An isoleucine on a β-strand of the target, a cupin from Planctomycetota, lies where the heavy chain (HC) and light chain (LC) of an antibody Fv both meet the surface. Around it are threonine, serine, valine and proline side chains, along with histidines and loop glutamates. Binding has not been measured, and all structures and outcomes described here are computed predictions.

Target sequence: MTISLVEFEPHATVEPHSHPHEQMGILLTGNLTFVIAGESHPVHAGGMWRIPGGVEHSAIAGSEAVQAIDIFHPVRADYQ

Starting Fv: VH: QITLKESGPTLVKPTQTLTLTCTFSGFSLSAPHLWVSWIRQPPGKALEWLASINHNNLQVYNPSLKSRLTVTKDTSKNQVVLTMTNMDPVDTATYYCARLDRSYFDYWGQGTLVTVSS VL: DIQMTQSPSSLSTSVGDRVTITCRASQDIDDDLAWYQQKPGKAPKLLIYDADTLQSGVASRFSGSGSGTDFTFTISSLQPEDVATYFCQQSIDFNFTFGQGTKLEIK

Modelled complex:
């Protein structure tokens, strides 16, 4: 299991990608929108998400800086 | 000098698929905060956002219409294409192509009226 | 979806008058609100973004204020060329929604 703190500048985007790891997390500050199959899934502070392994996704930060905790299972060796 | 222009059919029959092309100039879809978007306005009604696409091919759709919409791009031609399936007379509207800069639509095309009728 | 409700739906007033239009969001949208002008048969034109920031090239008689759920658009001194429909747009969650519009006319 890999746990990381991630930060986004306002209006930053994470390009569409997929990975075999299941991804979960919690939003600490700001607003973040996950995009899965073109569908927006907004998350506000205190909100949580789960993205199954192999699912293509992307993310869009709102007008405020974002701080979040990401959790991957199994471990992401490329983050270590 | 930034321009966007919509092109495509002005009359479609119910159940047909609408394909519209936005051709833009004066900017490139290369900055991460810029998107090209489709927005429609039924006669006498509010604007309705349909879809947006950015340089990384991130596509976002209006959730009420997502099953009917596809947005794609051809960066070599500065074009964005909207496809909308199963057209119905309630889809009669002026369709706009617009640039989204972060959170607001700062440049719009002139719009094209699409009428859906037997 | 976040509903945007404008008031009034139409307004008729005189050149030189102060015009006030309101927009209410169905939930808190911080200051993620824009105002547009649309003249008959034309595309919308962005006037104000982030609730109170004037777009480049827009006349200083236009202004906006508010945060949260209640927003105000003001024309300090109405000009003949300001005849149009004005509407708001929220952008907090990348599911953009627009107000129904306020039609502004001159007596």
């Amino acid at each position: 299991m890999t746990i990381s703190l991630v930060e986004f500048e306002p209006h930053a985007t994470v390009e569409p990608h997929s990975h075999p790891h299941e991804q979960m997390g919690i939003l600490l500050t700001g607003n973040l929108t996950f995009v899965i199959a073109g569908e927006s899934h907004p998350v506000h502070a205190g909100g949580m998400w789960r993205i199954p392994g192999g699912v293509e996704h992307s993310a869009i930060a709102g007008s405020e800086a974002v701080q979040a905790i990401d959790i991957f299972h199994p471990v992401r060796a490329d983050y270590q | 000098q930034i321009t966007l222009k919509e092109s495509g059919p002005t009359l479609v029959k119910p159940t047909q698929t609408l394909t519209l092309t936005c051709t833009f100039s004066g900017f490139s879809l290369s900055a991460p905060h810029l998107w090209v978007s489709w927005i429609r306005q039924p006669p006498g009604k509010a604007l309705e956002w349909l879809a947006s696409i950015n340089h990384n091919n991130l596509q976002v759709y209006n959730p009420s219409l997502k099953s009917r919409l596809t947005v794609t791009k051809d960066t070599s031609k500065n074009q964005v294409v909207l496809t909308m399936t199963n057209m119905d007379p309630v889809d009669t509207a002026t369709y706009y192509c617009a640039r989204l800069d972060r959170s607001y639509f700062d440049y719009w095309g002139q719009g094209t009226l699409v009428t859906v009728s037997s | 979806d976040i509903q945007m409700t404008q008031s009034p739906s139409s307004l008729s007033t005189s050149v030189g008058d102060r015009v006030t239009i309101t927009c209410r969001a169905s939930q808190d949208i911080d200051d993620d609100l824009a105002w547009y002008q649309q003249k008959p048969g034309k595309a919308p034109k962005l006037l104000i973004y982030d609730a109170d920031t004037l777009q480049s090239g827009v006349a200083s008689r236009f202004s906006g204020s508010g945060s949260g759920t209640d927003f105000t658009f003001t024309i300090s001194s109405l000009q003949p060329e300001d005849v149009a429909t004005y509407f708001c747009q929220q952008s907090i969650d990348f599911n953009f929604t627009f107000g129904q519009g306020t039609k502004l006319e001159i007596k």

Numbering is sequential along each chain, and residues without an HC or LC label belong to the target. Each mutant is built on and compared with the running best, initially the starting Fv.

The first mutant changes LC phenylalanine 94 to tyrosine in CDR-L3, where the ring rests on Ile60. The change is predicted to be tolerated, without benefit, and is not retained. The tyrosine keeps Ile60 and hydrogen-bonds to His11, a bond that may only repay the cost of removing water from the hydroxyl.

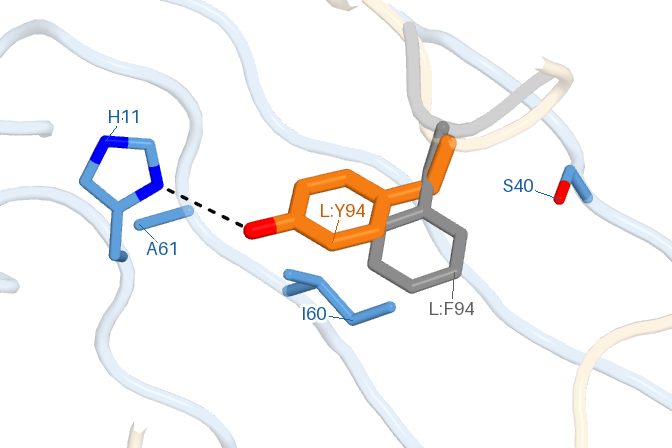
LC phenylalanine 94 to tyrosine beside His11 and Ile60, with the old side chain gray, the new one orange and target residues blue. Each close-up shows one of several predicted models, with close polar atoms joined by dashes; only those that persist from model to model count as bonds in the text.

The same change is next paired with HC glutamine 59 to glycine, at a CDR-H2 position that grazes Val35 and Gly38. The pair is predicted to be neutral and is set aside. The His11 bond recurs and the glycine makes no lasting contact, suggesting that the glutamine contributes little.

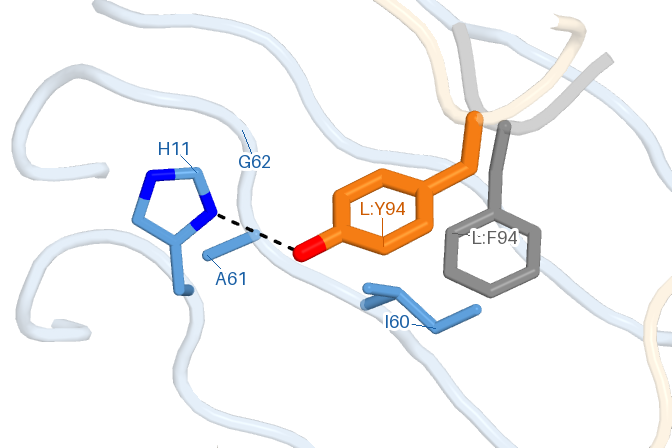
LC phenylalanine 94 to tyrosine in the double mutant, near His11, Ile60 and Gly62.

A triple mutant combines HC asparagine 57 to phenylalanine, HC leucine 58 to histidine and LC aspartate 93 to serine. In CDR-H2, the asparagine has no regular partner, while the leucine lies against Pro16, Val35, Ser58 and Ile60; the CDR-L3 aspartate touches Pro42. The combination is predicted to be severely damaging. No reliable binding geometry emerges, so a polar ring on the leucine's largely nonpolar patch is only one possible cause.

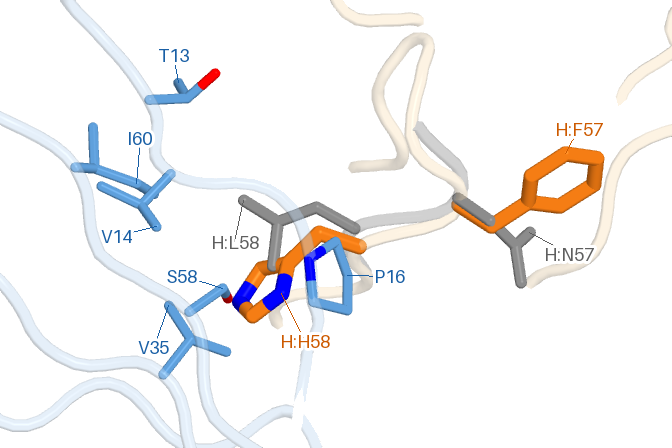
HC leucine 58 to histidine and asparagine 57 to phenylalanine, overlaid on the earlier pose near Pro16, Val35 and Ile60.

At the same CDR-H2 positions, HC asparagine 57 to tryptophan accompanies HC leucine 58 to serine. Severe damage is again predicted, and the placement of the Fv is uncertain. Serine is probably too small to cover the patch, although the bulky tryptophan could also disturb the loop.

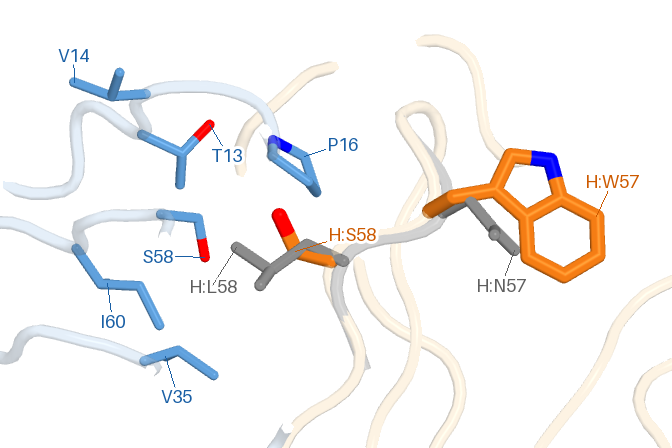
HC leucine 58 to serine and asparagine 57 to tryptophan, with Pro16, Val35 and Ile60.

In CDR-L3, LC aspartate 93 to glycine and LC phenylalanine 94 to leucine replace the partners of Pro42 and Ile60. This mutant is predicted to be damaging. Its contacts cannot be assigned with confidence, but a looser backbone or the missing ring could be responsible.

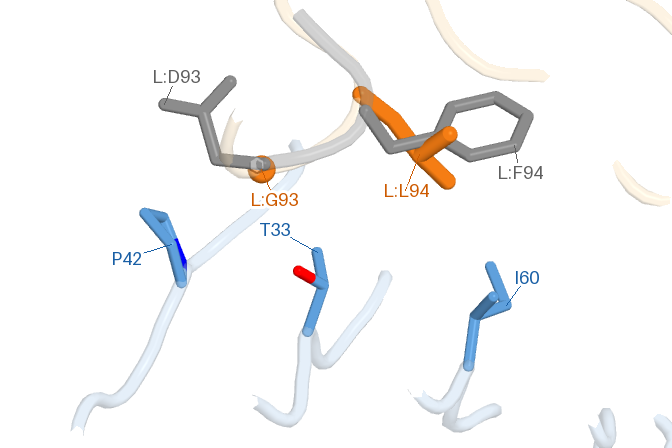
LC aspartate 93 to glycine and phenylalanine 94 to leucine, with Thr33, Pro42 and Ile60.

HC tryptophan 35 to phenylalanine shrinks a CDR-H1 ring that presses on Ile60. The change is predicted to be advantageous, and the mutant becomes the running best. The new ring only skims Ile60, while HC Pro32 now reaches Thr13. A smaller aromatic may let the loop settle closer to the target.

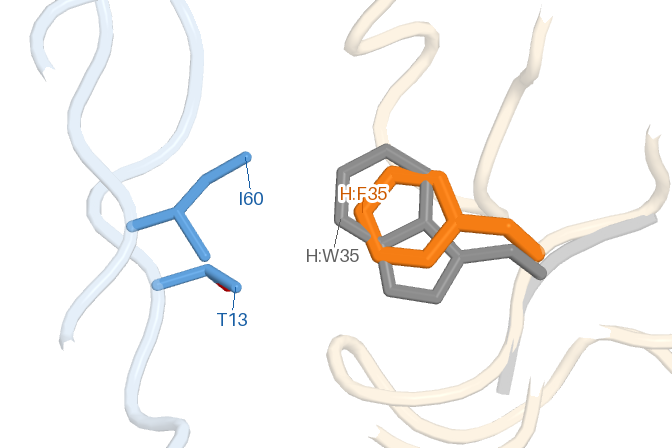
HC tryptophan 35 to phenylalanine, with Thr13 and Ile60.

HC arginine 102 to glutamine, in CDR-H3 against His11, is combined with LC aspartate 93 to leucine, against Pro42. Together they are predicted to be strongly damaging. Both contacts persist, and the leucine adds Asn31 and His44, while LC Ile92 loses His44. The contacts do not readily explain so large an effect; the removed charges may matter.

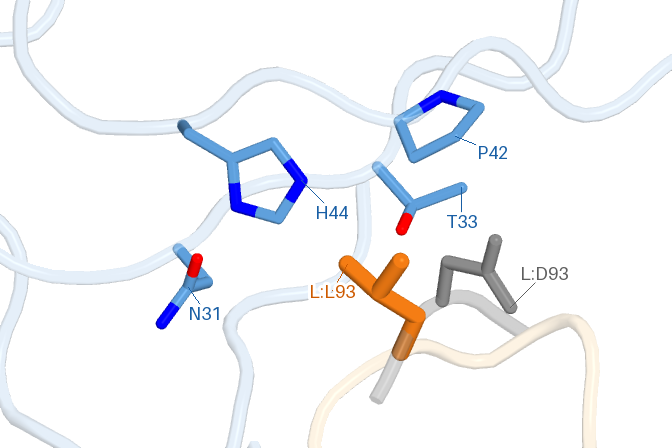
LC aspartate 93 to leucine, with Asn31, Pro42 and His44.

HC leucine 58 to isoleucine moves the branch point of the side chain covering Pro16, Val35, Ser58 and Ile60. It is predicted to be tolerated, with no gain, so leucine stays. Isoleucine trades Val35 for Thr13 and keeps the rest, consistent with a patch that accepts aliphatic groups of this size.

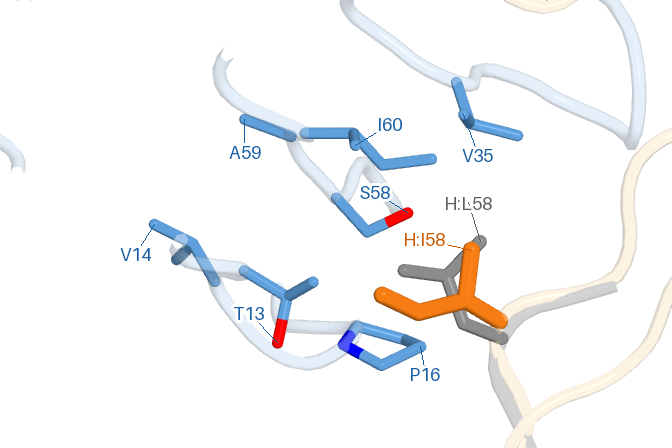
HC leucine 58 to isoleucine, with Thr13, Pro16, Val35 and Ile60.

Another mutant carries HC leucine 58 to tyrosine, HC tyrosine 61 to glutamate and HC arginine 102 to tyrosine. Besides the leucine's patch and the arginine's His11 contact, this involves Gly38, which HC Tyr61 touches and hydrogen-bonds backbone to backbone. The predicted effect is severely damaging. No dependable complex is modelled; crowding at HC 58 is plausible but cannot be separated from the other changes.

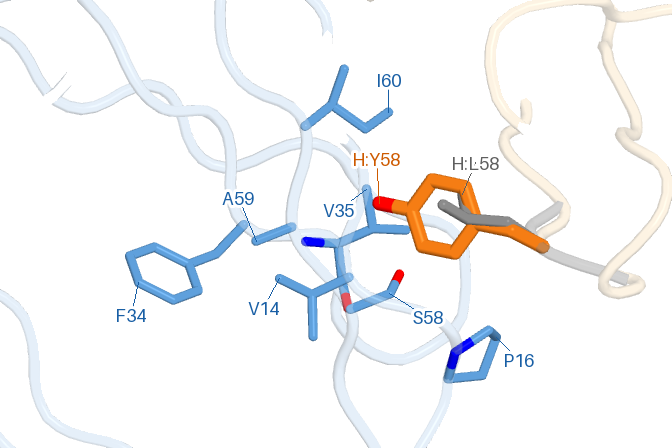
HC leucine 58 to tyrosine, superimposed on the earlier pose near Pro16, Val35 and Ile60.

HC leucine 58 to tyrosine also appears with HC serine 103 to tyrosine and LC aspartate 31 to asparagine, whose original residues brush His11 from CDR-H3 and Ser63 from CDR-L1. This too is predicted to be highly damaging, with the docking unresolved. The shared change suggests that tyrosine is too large for HC 58, though neither mutant isolates it.

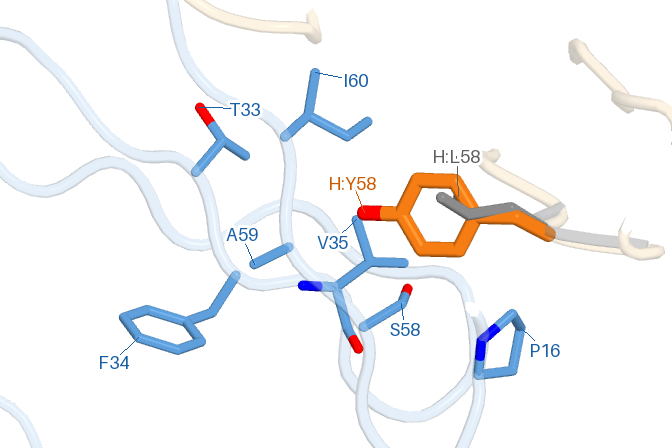
HC leucine 58 to tyrosine, placed on the earlier pose near Thr33, Val35 and Ile60.

HC phenylalanine 35 to proline, HC valine 60 to alanine and HC serine 103 to threonine alter, respectively, a light contact with Ile60, CDR-H2 packing against Val35 and a light contact with His11. The set is predicted to be severely damaging. No trustworthy arrangement results, perhaps because proline distorts the backbone or because nonpolar surface is lost.

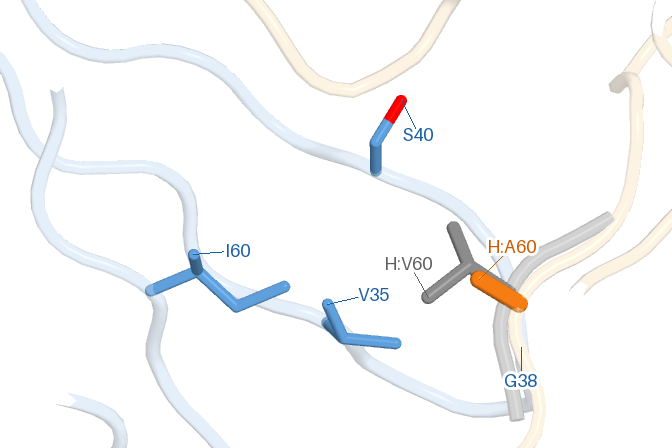
HC valine 60 to alanine, overlaid on the earlier pose near Val35, Gly38 and Ser40.

HC glutamine 59 to isoleucine and HC serine 103 to leucine replace polar residues at the margins of Val35 and Gly38, and of His11. Predicted to be advantageous, both enter the running best. The leucine lies against His11 and Gly62, while the isoleucine remains peripheral. New hydrogen bonds join HC Asn56 to Glu15 and LC Asp93 to His44. Either the added packing or a CDR-H2 stiffened by β-branching could account for the gain.

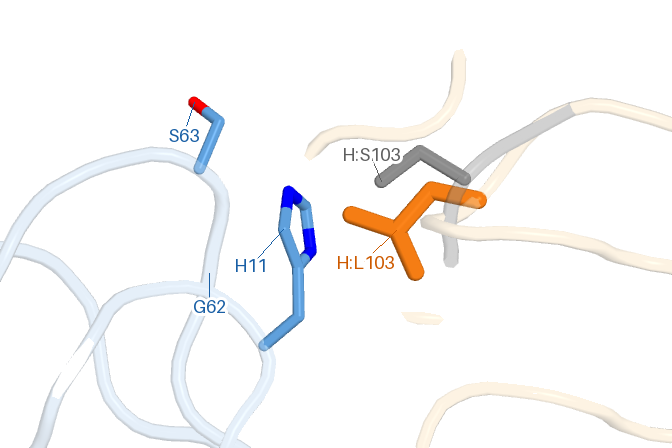
HC serine 103 to leucine, with His11, Gly62 and Ser63.

HC leucine 103 to serine then reverses the change beside His11 and Gly62, together with two CDR-H1 changes: HC proline 32 to aspartate, against Thr13, and HC valine 36 to isoleucine, which has no consistent target contact. The mutant is predicted to be advantageous and is carried forward whole. The aspartate keeps Thr13, and the serine hardly reaches His11. HC Leu58 and HC Val60 leave Val35, and HC Tyr61 loses its backbone bond to Gly38. In exchange, HC Lys66 meets Gly38, LC Ile92 meets Asn31, and LC Phe94 gains a backbone hydrogen bond with Thr33. The Fv appears to reseat itself, for which no single change can be credited.

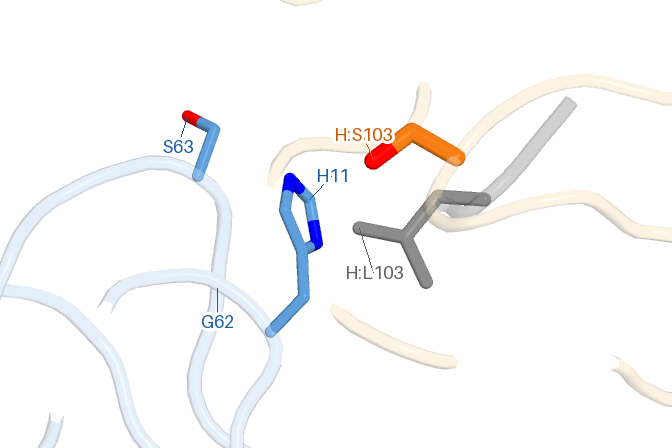
HC leucine 103 to serine, with His11, Gly62 and Ser63.

HC phenylalanine 35 to isoleucine replaces a ring that now sits against Ile60. This single change is predicted to be severely damaging. The isoleucine scarcely reaches Ile60, and HC Leu58 loses Pro16 and Ile60, although HC Asp32 gains a hydrogen bond to Thr13. The ring therefore seems to support the neighbouring packing as well as its own.

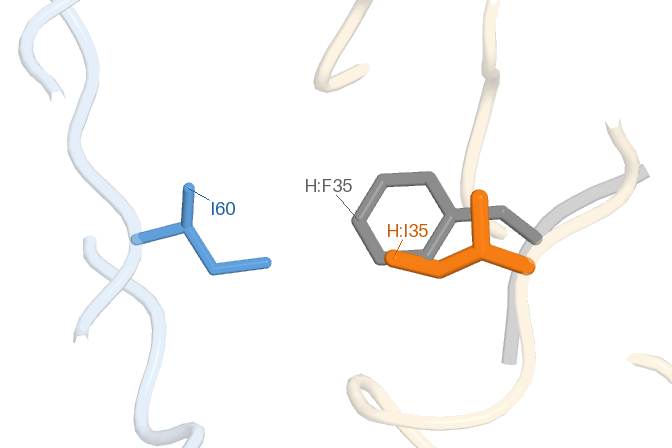
HC phenylalanine 35 to isoleucine, with Ile60.

LC glutamine 27 to arginine lengthens a CDR-L1 side chain in glancing contact with His44. The prediction is neutral, and glutamine is kept. Arginine rests on His44 and hydrogen-bonds to it, but ordering a flexible side chain at the rim may cancel the benefit.

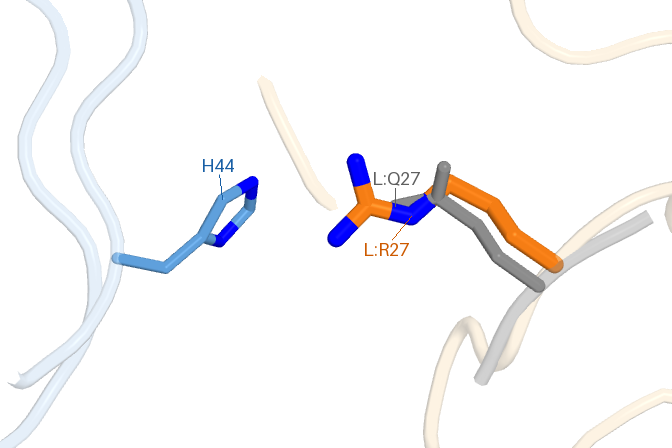
LC glutamine 27 to arginine, with His44.

HC arginine 102 to leucine and LC aspartate 93 to valine replace the charged partners of His11 and Pro42. The pair is predicted to be strongly damaging. Both local contacts survive, but HC Lys66 loses Gly38 and its salt bridge to Glu39, while HC Val60 meets Val35 and Ser40 and HC Tyr61 regains its Gly38 bond. This resembles a partial return to the earlier seating, so one or both charges may help orient the Fv.

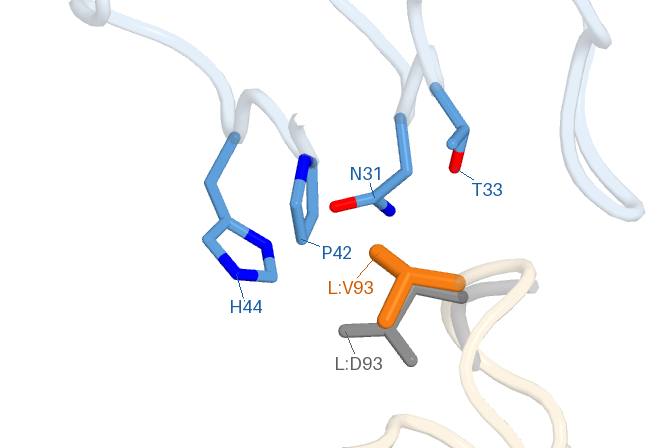
LC aspartate 93 to valine, with Asn31, Pro42 and His44.

The best design overall carries HC proline 32 to aspartate, tryptophan 35 to phenylalanine, valine 36 to isoleucine and glutamine 59 to isoleucine, with the LC unchanged. It is predicted to be far better than the starting Fv, and its interface is modelled with confidence.

Final Fv: VH: QITLKESGPTLVKPTQTLTLTCTFSGFSLSADHLFISWIRQPPGKALEWLASINHNNLIVYNPSLKSRLTVTKDTSKNQVVLTMTNMDPVDTATYYCARLDRSYFDYWGQGTLVTVSS VL: DIQMTQSPSSLSTSVGDRVTITCRASQDIDDDLAWYQQKPGKAPKLLIYDADTLQSGVASRFSGSGSGTDFTFTISSLQPEDVATYFCQQSIDFNFTFGQGTKLEIK

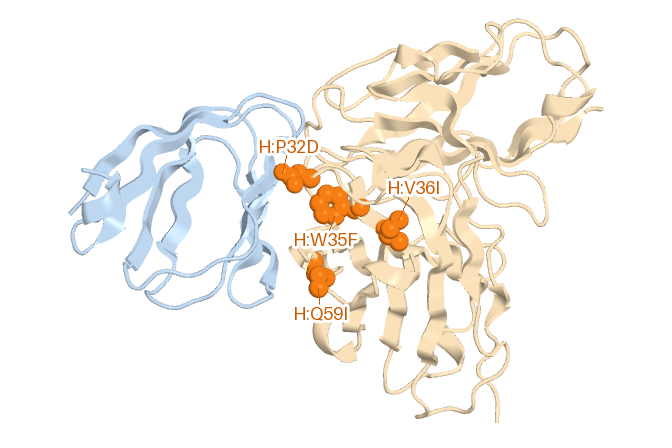
The final complex, with the target pale blue, the Fv pale orange and side chains that differ from the start as orange spheres.

Against this target, the predictions favor a nonpolar cluster around Ile60: an aromatic ring at HC 35, preferably phenylalanine, leucine or isoleucine at HC 58, and phenylalanine or tyrosine at LC 94. Polar contacts surround it in the best design, with HC Asn56 bonded to Glu15, framework HC Lys66 paired with Glu39, and LC Asp32 bonded to Ser63. The predictions also favor keeping HC Arg102 on His11 and LC Asp93 on Pro42, although neither is changed alone. They disfavor losing the ring at HC 35 and, on the evidence of combined changes, placing small polar or aromatic residues at HC 58. Extra hydrogen bonds to His11 or His44 bring no predicted advantage by themselves.